The target is a YARHG domain-containing protein from Methyloligella: MRLSATILGLGLAFGGAALSATPAAAYTCGELWWLRNQIYHANGYCFKTRNAINTFGNAGCLYDNANSMPMSTTDRDAVATIKQQERYQGCR

The starting antibody Fv, with VH and VL each numbered sequentially: VH: DVQLQQSGAELVRPGASVKLSCKASGYTFTDYFIHWVKQTPVHGLEWIGAINPYDGRSAYSQKFKGKATKTADKSSSTAYMELRSLTSEDSAVYYCTIAGTLDSDFDYWGQGTLVTVSS VL: DIVMTQSPKSMSMSVGERVTLSCKASENVNDNLSWYQQKPEQSPKLLIYGASNRYTGVPDRFTGSGSATDFTLTLSSVQAEDLADYYCGQGLSRDLTFGAGTKLELK

Structure prediction before any mutation:
């Protein structure tokens, strides 16, 4: 399973102004959640929550712990960026 | 071109073991999980398990825990499945497969290996 | 385990007829369902993924539909090359499961 940097190429852009550093219209919390979990899904993560299981499925998943799941540097950086944006927007 | 080339047919006795191979070409071997599927006329298609060739991590269907062991050799781009303690119930066609362009669905299949267990 | 029940077990058809194959899941699988075609002495081939999306190169006479527990594969006009076994499979649970298949035969 493979996911490239193209998921992020659509658009986490940062403005120069203090409160406008985030392109608020680019991604909702739901979209950020989907992008992050699509990366986990592509790398074989076994989801625990019903919402993630229903959205992506667990077919043939290998890793019960995200910390032990092999991920490319590109995918790790993408997940870190998405998590930071989720925190900034106050996503749950 | 993505190809999964499987080893030839096996005729084996009950109680023996057999090791099947699946040689991958046309893509980066460690980028995709290898899945194994059993086919019989009675049960149809049954998923056996998956392996990540990158680190050797494996999952098995409950039915096949203790029966099947999967390995992968990065240097030869070859996945293996060993079936042990063979019985007539293990007589089947065995496929290796990957979800190459889709994340959850098998779009590339090996040609299958027929295993016949006879006394 | 999620049990996938296909019906009918087999079906005899003439070229040009419309065919509907059924697949029913014992639990809600949302749209995590695929259809495979297998011709004699060949490997399975992916036809439909995500319940309704045709895989590359699959003719548009094949239509997948349904969600949750009830799924269908429809051939709008059966061709001779469509005579095969058809399997559904679900990808929601960790252990993937398949139906027992439907054999489509020429009458």
């Amino acid at each position: 399973m493979r996911l490239s940097a193209t998921i992020l190429g659509l658009g986490l852009a940062f403005g120069g102004a203090a409160l406008s550093a985030t392109p608020a219209a680019a991604y909702t919390c739901g979209e950020l959640w989907w992008l992050r979990n699509q990366i986990y899904h592509a790398n074989g993560y076994c989801f625990k929550t019903r919402n993630a299981i229903n959205t992506f499925g667990n077919a043939g998943c290998l890793y019960d712990n995200a910390n032990s799941m092999p991920m490319s540097t590109t995918d790790r950086d993408a997940v870190a960026t998405i998590k930071q944006q989720e925190r900034y927007q106050g996503c749950r | 071109d993505v190809q999964l080339q499987q080893s030839g047919a096996e005729l084996v006795r009950p109680g023996a073991s057999v090791k099947l191979s699946c040689k991958a070409s046309g893509y980066t071997f460690t980028d995709y999980f290898i899945h194994w599927v059993k086919q019989t006329p009675v049960h149809g298609l049954e998923w056996i398990g998956a392996i990540n060739p990158y680190d050797g991590r494996s999952a098995y269907s409950q039915k096949f825990k203790g029966k099947a062991t999967k390995t992968a050799d990065k240097s030869s781009s070859t996945a293996y499945m060993e079936l042990r303690s063979l019985t007539s119930e293990d007589s089947a066609v065995y496929y290796c497969t990957i979800a190459g362009t889709l994340d959850s669905d098998f779009d590339y299949w090996g040609q299958g290996t027929l295993v016949t267990v006879s006394s | 385990d999620i049990v996938m029940t296909q019906s009918p077990k087999s079906m005899s058809m003439s070229v040009g007829e419309r065919v509907t194959l059924s697949c029913k899941a014992s639990e809600n699988v949302n749209d995590n369902l695929s259809w495979y075609q297998q011709k004699p002495e060949q490997s399975p081939k992916l036809l439909i993924y995500g319940a309704s999306n045709r895989y590359t190169g699959v003719p548009d006479r094949f239509t997948g539909s349904g969600s949750a527990t009830d799924f269908t594969l429809t051939l709008s006009s059966v061709q001779a090359e469509d005579l095969a076994d058809y399997y559904c499979g679900q990808g929601l649970s960790r252990d993937l499961t398949f139906g027992a298949g439907t054999k489509l035969e020429l009458k």

All structures and outcomes here are a model's predictions, unverified by measurement.

Problem: Does VH D103L with VL L92V favour binding or disfavour it?

Solution: The model favours it. In CDR-H3, D103 only grazes target Q38 and H41, whereas leucine offers a nonpolar surface that rests against H41. In CDR-L3, the shorter V92 loses contact with target I53 but keeps its backbone hydrogen bond to N58. VL N32 also gains a bond to the target's F56 backbone. Neither change can be credited alone. This variant becomes the template, the best design so far.

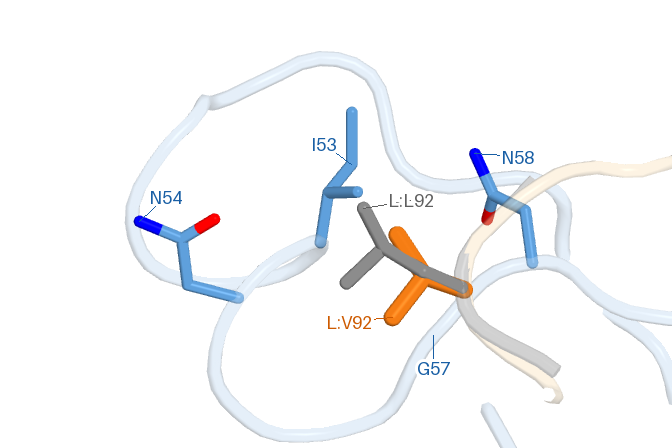
VL L92V near target I53 and N58, with the old side chain gray, the new one orange and the target blue. Each close-up shows one of several predicted models, with close polar atoms joined by dashes; the description keeps to bonds found in a majority of the models.

Problem: Say whether VH G100Y raises predicted binding.

Solution: It doesn't; it lowers it. Neither glycine nor tyrosine at this CDR-H3 position touches the target steadily, and VL R94 even gains packing on target N58. The contacts don't explain the loss, and the template stays.

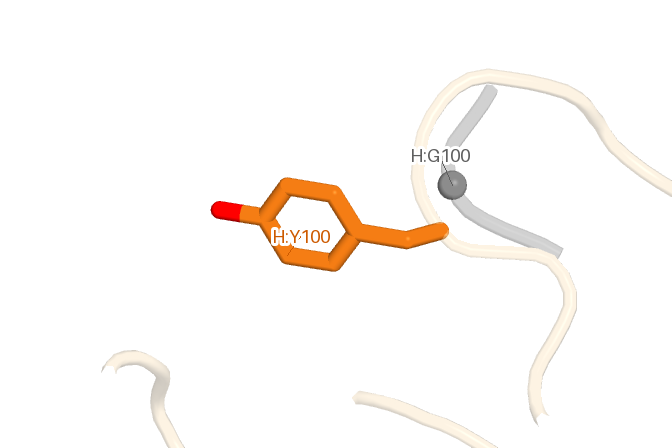
VH G100Y, with no target residue close enough to draw.

Problem: What's the likely effect of VH D31H/H35Y/Y54S/D55E?

Solution: Likely a large loss in binding. In CDR-H1, H31 lacks the aspartate's backbone bond to target M1, and Y35 loses a faint contact with G60. In CDR-H2, the small S54 barely reaches target P70, where tyrosine packed, although E55 touches P70 and keeps the hydrogen bond to Y63. New contacts with target Q38, N43 and F56 evidently don't compensate. Removing a ring from against proline is one plausible cost. The changes are dropped.

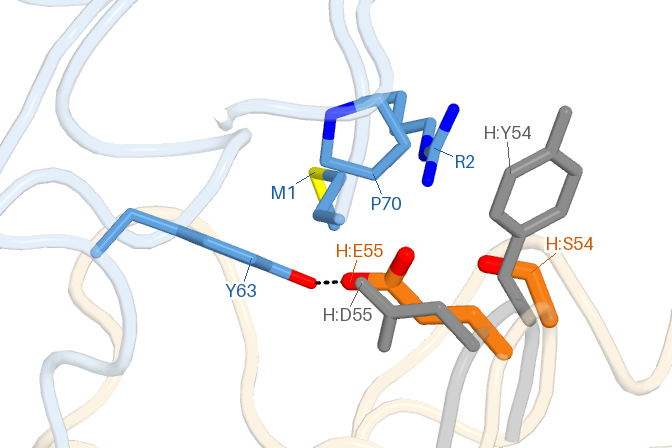
VH D55E and Y54S with target M1, R2, Y63 and P70.

Problem: Is modelled binding preserved, improved, or reduced following VH D31L/R57Y with VL G91L/R94Y?

Solution: Sharply reduced, with no reliable pose. In the template, VH D31 bonds to the backbone of target M1, and VH R57 to that of L62. VL G91 bonds to the target's N58 and A59 backbone, while VL R94 forms a salt bridge with D64. Tyrosine cannot supply that charge, and leucine may crowd the glycine's site, but the causes can't be separated here. The template is kept.

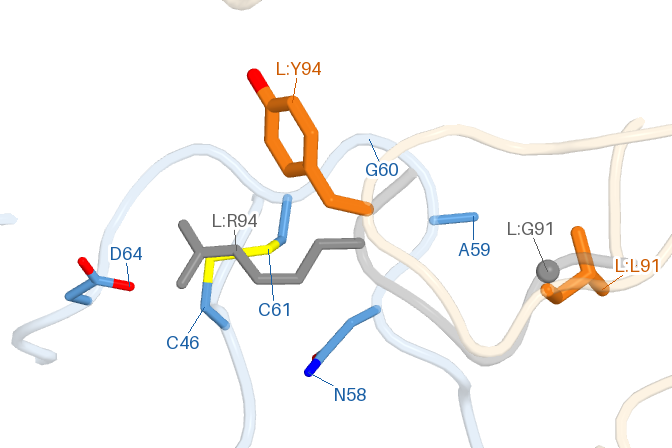
VL R94Y and G91L with target C46, N58, A59, G60, C61 and D64.

Problem: VL N32H: good idea or bad idea for binding?

Solution: Good idea; predicted affinity rises. In CDR-L1, asparagine hydrogen-bonds to the backbone of target F56. Histidine instead bonds to the backbone of N54 and T55 and packs on F56 and G57. A ring that is both flat and polar seems to suit this helix end, even though VL N30 loses its own bond to target N54. H32 joins the template.

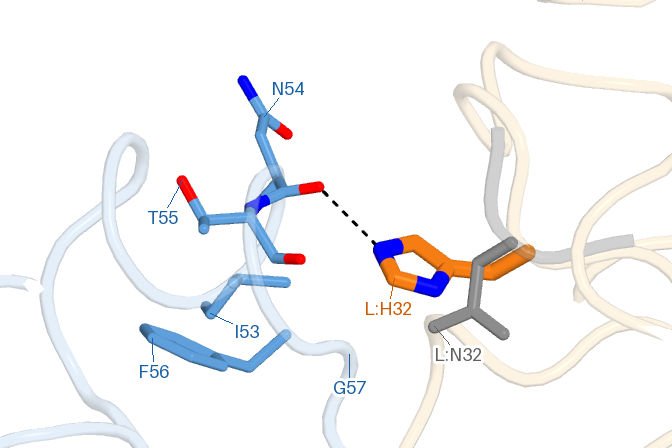
VL N32H beside target N54, T55, F56 and G57.

Problem: Where does the variant with VH D107S and VL N30D land relative to the template?

Solution: Below it in predicted binding. VH position 107, in CDR-H3, has no steady target contact either way, and VL D30 packs on target N54 as asparagine did. A negative charge near a helix's closing carbonyls could be unfavourable, but the contacts show no clear cause. Neither change is kept.

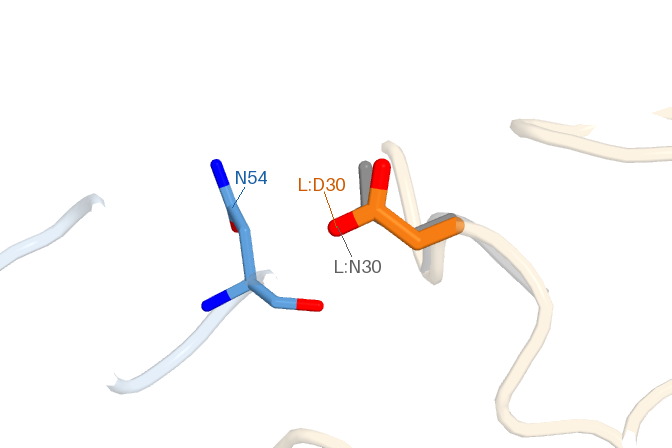
VL N30D next to target N54.

Problem: Does VL R94Y alone favour binding or disfavour it?

Solution: It strongly disfavours it in the model, which cannot place the binder with confidence. This CDR-L3 arginine packs on target C46, N58 and C61, bonds backbone to backbone with G60, and pairs with D64. Its long, flexible chain and positive tip probably provide a fit that a stiff, neutral ring cannot. R94 stays.

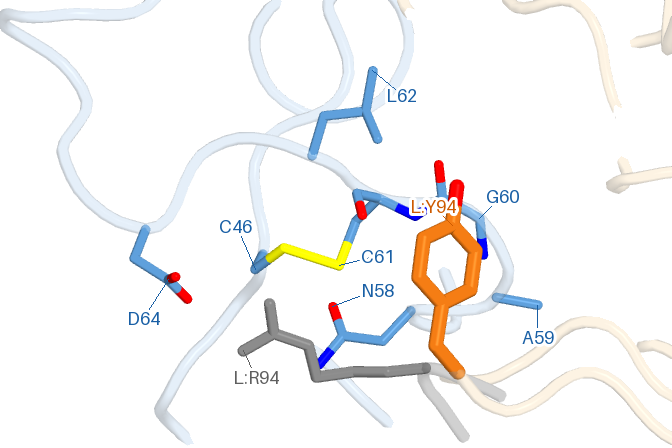
VL R94Y, overlaid on the template's pose, with target C46, N58, G60, C61 and D64.

Problem: Say whether VH F33H/R57K/L102I with VL L96M raises predicted binding.

Solution: It doesn't; binding is about flat. VH H33 keeps packing on target L62 but loses G44. VH K57 still lies against target L62 and Y63, without arginine's backbone bond to L62 or salt bridge to D64. VH I102 loses a marginal contact with target H41, VL M96 covers A59 as leucine did, and VH L103 gains A42. These similar side chains may preserve enough packing, but the template is unchanged.

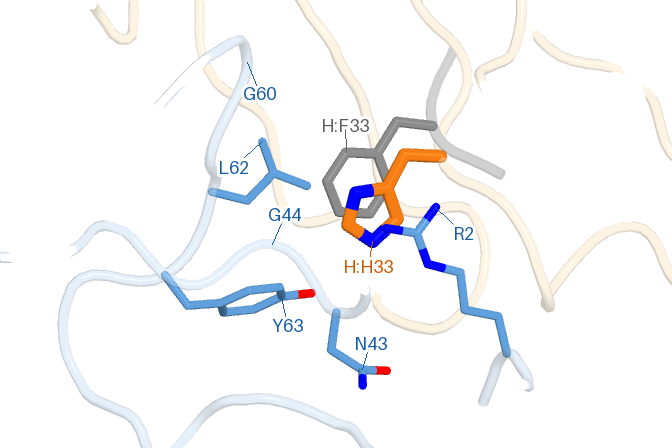
VH F33H near target G44, L62 and Y63.

Problem: What's the likely effect of VH G100Y on the template that now carries VL H32?

Solution: Likely no real change. Glycine brushes target R2, tyrosine makes no steady contact, and VH L103 picks up target A42. The same change was unfavourable earlier, so its effect may depend on the surrounding design. It is not adopted here.

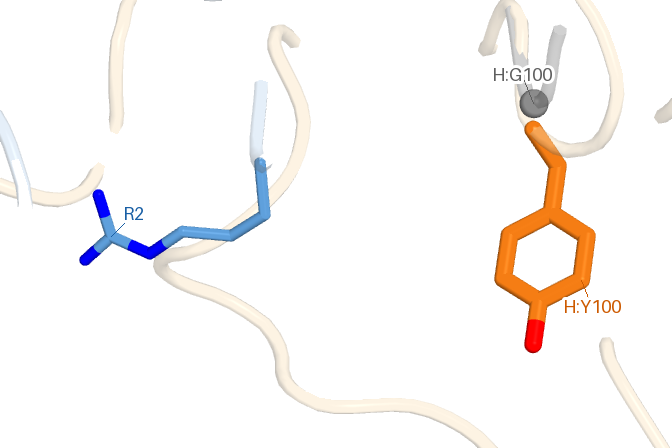
VH G100Y near target R2.

Problem: Is modelled binding preserved, improved, or reduced following VH Y32M with VL Q90M?

Solution: Greatly reduced, and the pose becomes uncertain. VH Y32, in CDR-H1, had packed on target M1 and R2, while VL Q90 only skimmed A59. Methionine lacks both the tyrosine's ring and the glutamine's polar group, which often supports the shape of CDR-L3. Either loss could matter, and both changes are discarded.

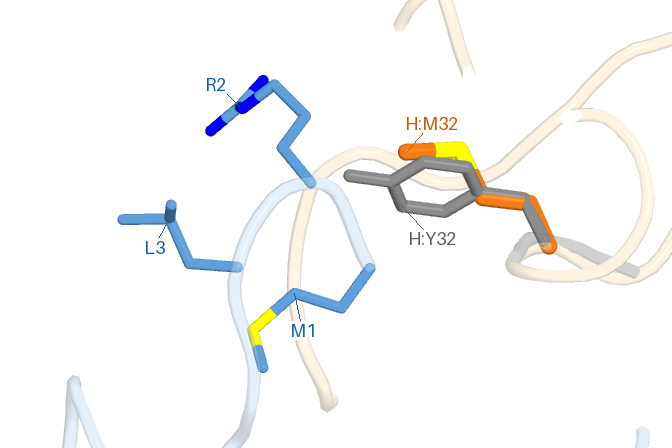
VH Y32M, overlaid on the template's pose, with target M1, R2 and L3.

Problem: VH Y32D/D55I/S104A with VL G91T: good idea or bad idea for binding?

Solution: Bad idea; predicted binding drops steeply and the pose shifts. VH D32 hardly touches target M1 and loses R2, and VH A104 loses a slight contact with A59. VH I55 packs on target Y63 and P70, but its side chain cannot hydrogen-bond. VL T91 packs on and bonds to target A59 while losing the N58 bond. Unchanged CDR-H2 residues also let go: N52 of target Y63, Y54 of P70, and R57 of the L62 backbone. The damage seems shared across loops, and the template stands.

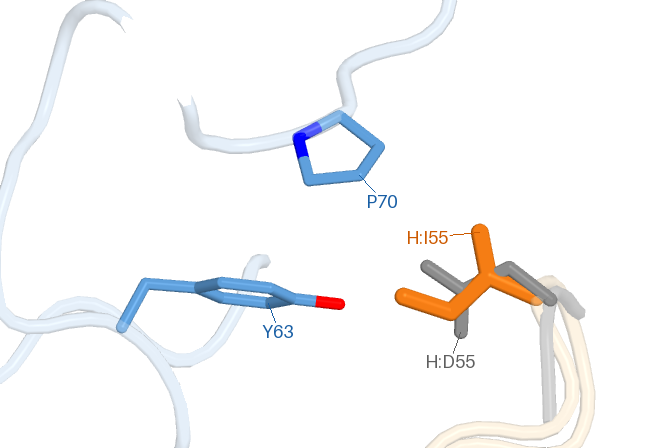
VH D55I with target Y63 and P70, the old binder overlaid on the new pose.

Problem: Where does the VL S93T/R94M variant land relative to the template?

Solution: Far below it in the prediction, with no dependable pose. S93 had bonded to the backbone of target A59, and R94 to that of G60. Methionine is long and flexible but cannot form arginine's salt bridge with target D64. Together with R94Y, this suggests the charge matters, though the branched threonine may also contribute. Neither change is retained.

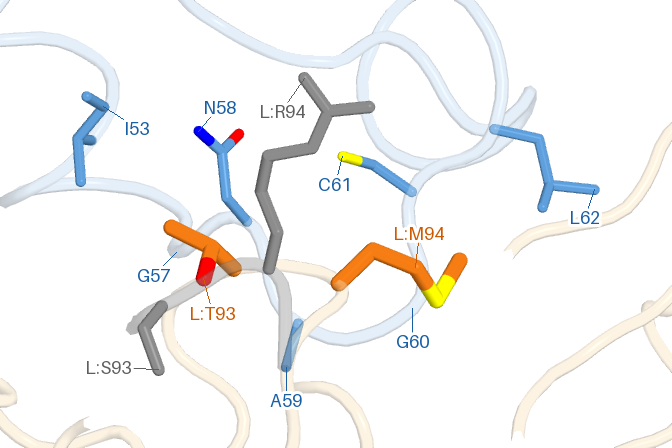
VL R94M and S93T, overlaid on the template's pose, with target N58, A59, G60 and C61.

Problem: Does VH A99M/G100Y with VL D31I/V92F favour binding or disfavour it?

Solution: It is predicted to favour it. VL F92 reaches target I53, which valine did not, and keeps the backbone bond to N58. VH M99 trades a faint contact with target M1 for one with A59, while VH Y100 and VL I31 make no steady contact. VH L103 moves from target H41 to W34, VH D55 stops packing on Y63, and VL H32 loses its T55 bond. Nonpolar packing on I53 and W34 may explain the gain, though no change is isolated. This variant becomes the template.

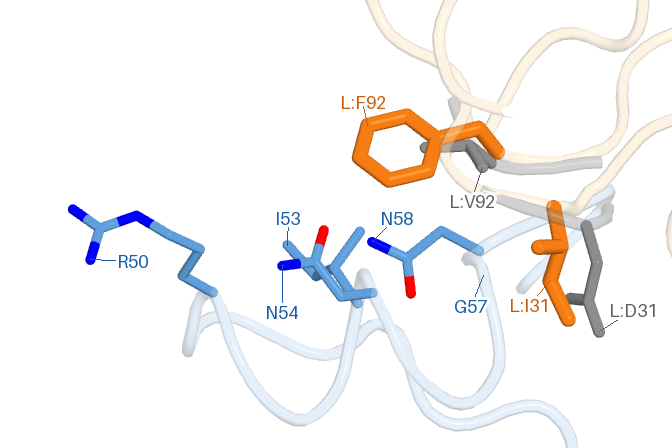
VL V92F and D31I with target R50, I53, N54 and N58.

Problem: Say whether VH N52D with VL S93Q raises predicted binding.

Solution: It doesn't; it lowers it. VH D52 keeps the hydrogen bond to target Y63, packs on it, and adds a salt bridge with R2. VL Q93, like serine, only skirts target N58, A59 and G60. However, VH D55 loses target P70, and VL R94 trades packing on C46 for G60. The new salt bridge may not repay those shifts, or the cost of placing an acid near VH D55. The template remains.

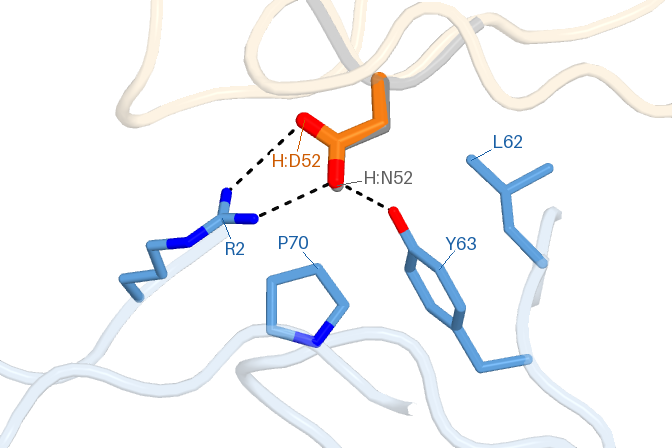
VH N52D with target R2, L62, Y63 and P70.

Problem: What's the likely effect of VH R57Y/A59S?

Solution: Likely little change in binding. In CDR-H2, tyrosine packs on target L62 and Y63 as arginine did, without the bond to the L62 backbone, and S59 stays at the fringe of the interface. VL G91 regains its bond to target N58, while VL R94 loses C46. As with lysine earlier, packing at VH 57 appears more important than the hydrogen bond. The changes are not carried forward.

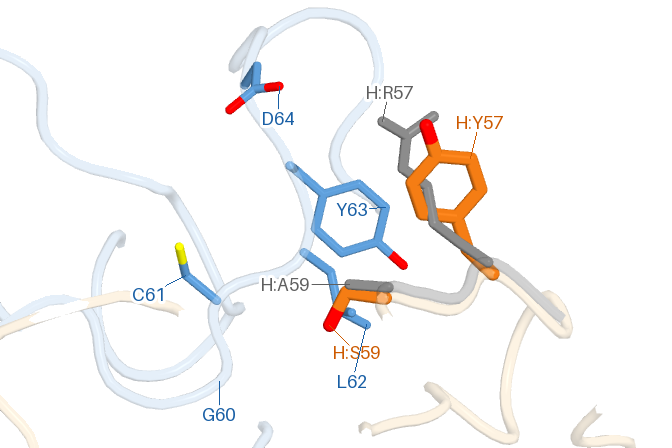
VH R57Y and A59S near target G60, C61, L62, Y63 and D64.

Problem: Is modelled binding preserved, improved, or reduced following VH F33L?

Solution: Reduced. In CDR-H1, phenylalanine spans target G44 and L62, but leucine reaches only L62, and VH D55 regaining contact with Y63 does not make up for it. Histidine also lost G44 in a variant that held level, so a flat ring may matter more than that particular contact. F33 stays.

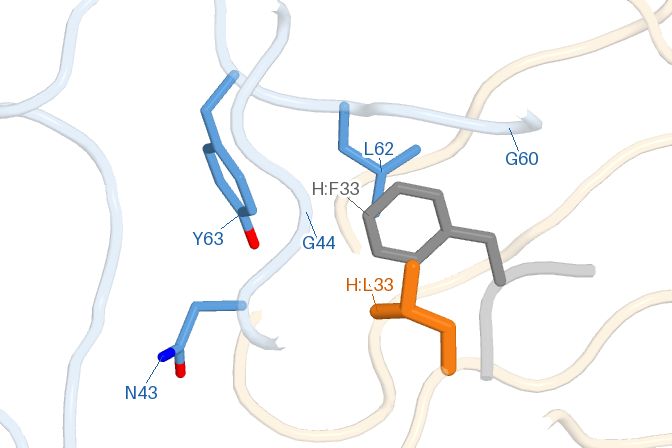
VH F33L with target G44, L62 and Y63.

Problem: VH R57P with VL G91F/F92N/L96W: good idea or bad idea for binding?

Solution: Bad idea; predicted binding falls heavily, leaving no trustworthy pose. Proline probably cannot cover target L62 and Y63 as VH R57 does, and asparagine removes the VL F92 ring that lay on I53. VL G91 and L96 both meet target A59, where large rings may not fit. Any of these could be responsible, and none is kept.

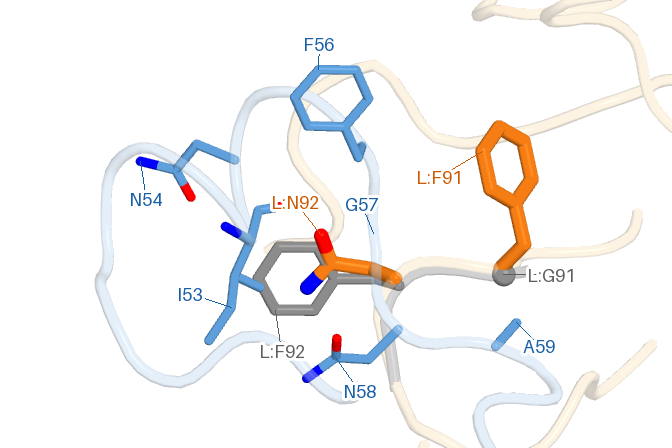
VL F92N and G91F with target I53, N54, F56, G57, N58 and A59.

The best design carries VH A99M/G100Y/D103L and VL D31I/N32H/L92F. It is predicted to bind far better than the start, with a confidently modelled interface: VH: DVQLQQSGAELVRPGASVKLSCKASGYTFTDYFIHWVKQTPVHGLEWIGAINPYDGRSAYSQKFKGKATKTADKSSSTAYMELRSLTSEDSAVYYCTIMYTLLSDFDYWGQGTLVTVSS VL: DIVMTQSPKSMSMSVGERVTLSCKASENVNIHLSWYQQKPEQSPKLLIYGASNRYTGVPDRFTGSGSATDFTLTLSSVQAEDLADYYCGQGFSRDLTFGAGTKLELK

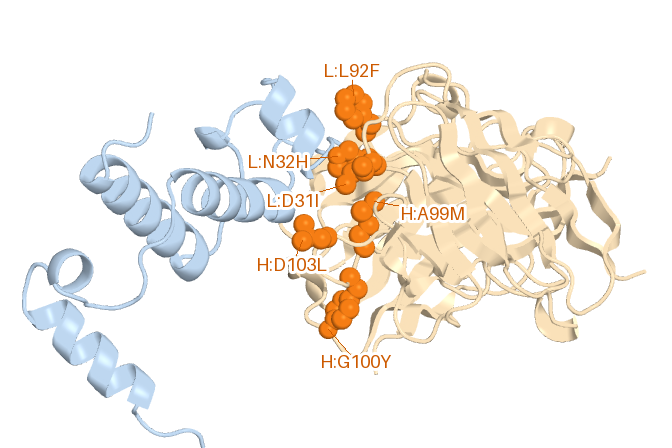
The whole final complex, with the target pale blue, the binder pale orange and side chains that differ from the start as orange spheres.

The predictions favour a binder whose CDR-L3 follows the backbone of the target's N58, A59 and G60. That means arginine at VL 94 to pack on target C46 and C61 and pair with D64, and probably glycine at VL 91 and a moderately sized nonpolar residue at VL 96. Histidine at VL 32 suits the target's N54 to G57 stretch. Hydrophobic side chains at VL 92 and VH 103, facing target I53 and W34, appear in the best design, although neither was tested alone.

Around target L62, Y63 and P70, the model prefers a ring at VH 33 and seemingly at VH 54, hydrogen-bonding groups at VH 52 and 55, and a long or aromatic side chain at VH 57. VH W47, in the framework, rests on target G60.

The clearest thing to avoid is replacing VL R94. Every variant that enlarges VL G91 or replaces VH Y32 also fares far worse, though always alongside other changes, and added acids at VL 30 or VH 52 bring no predicted benefit in the combinations tried.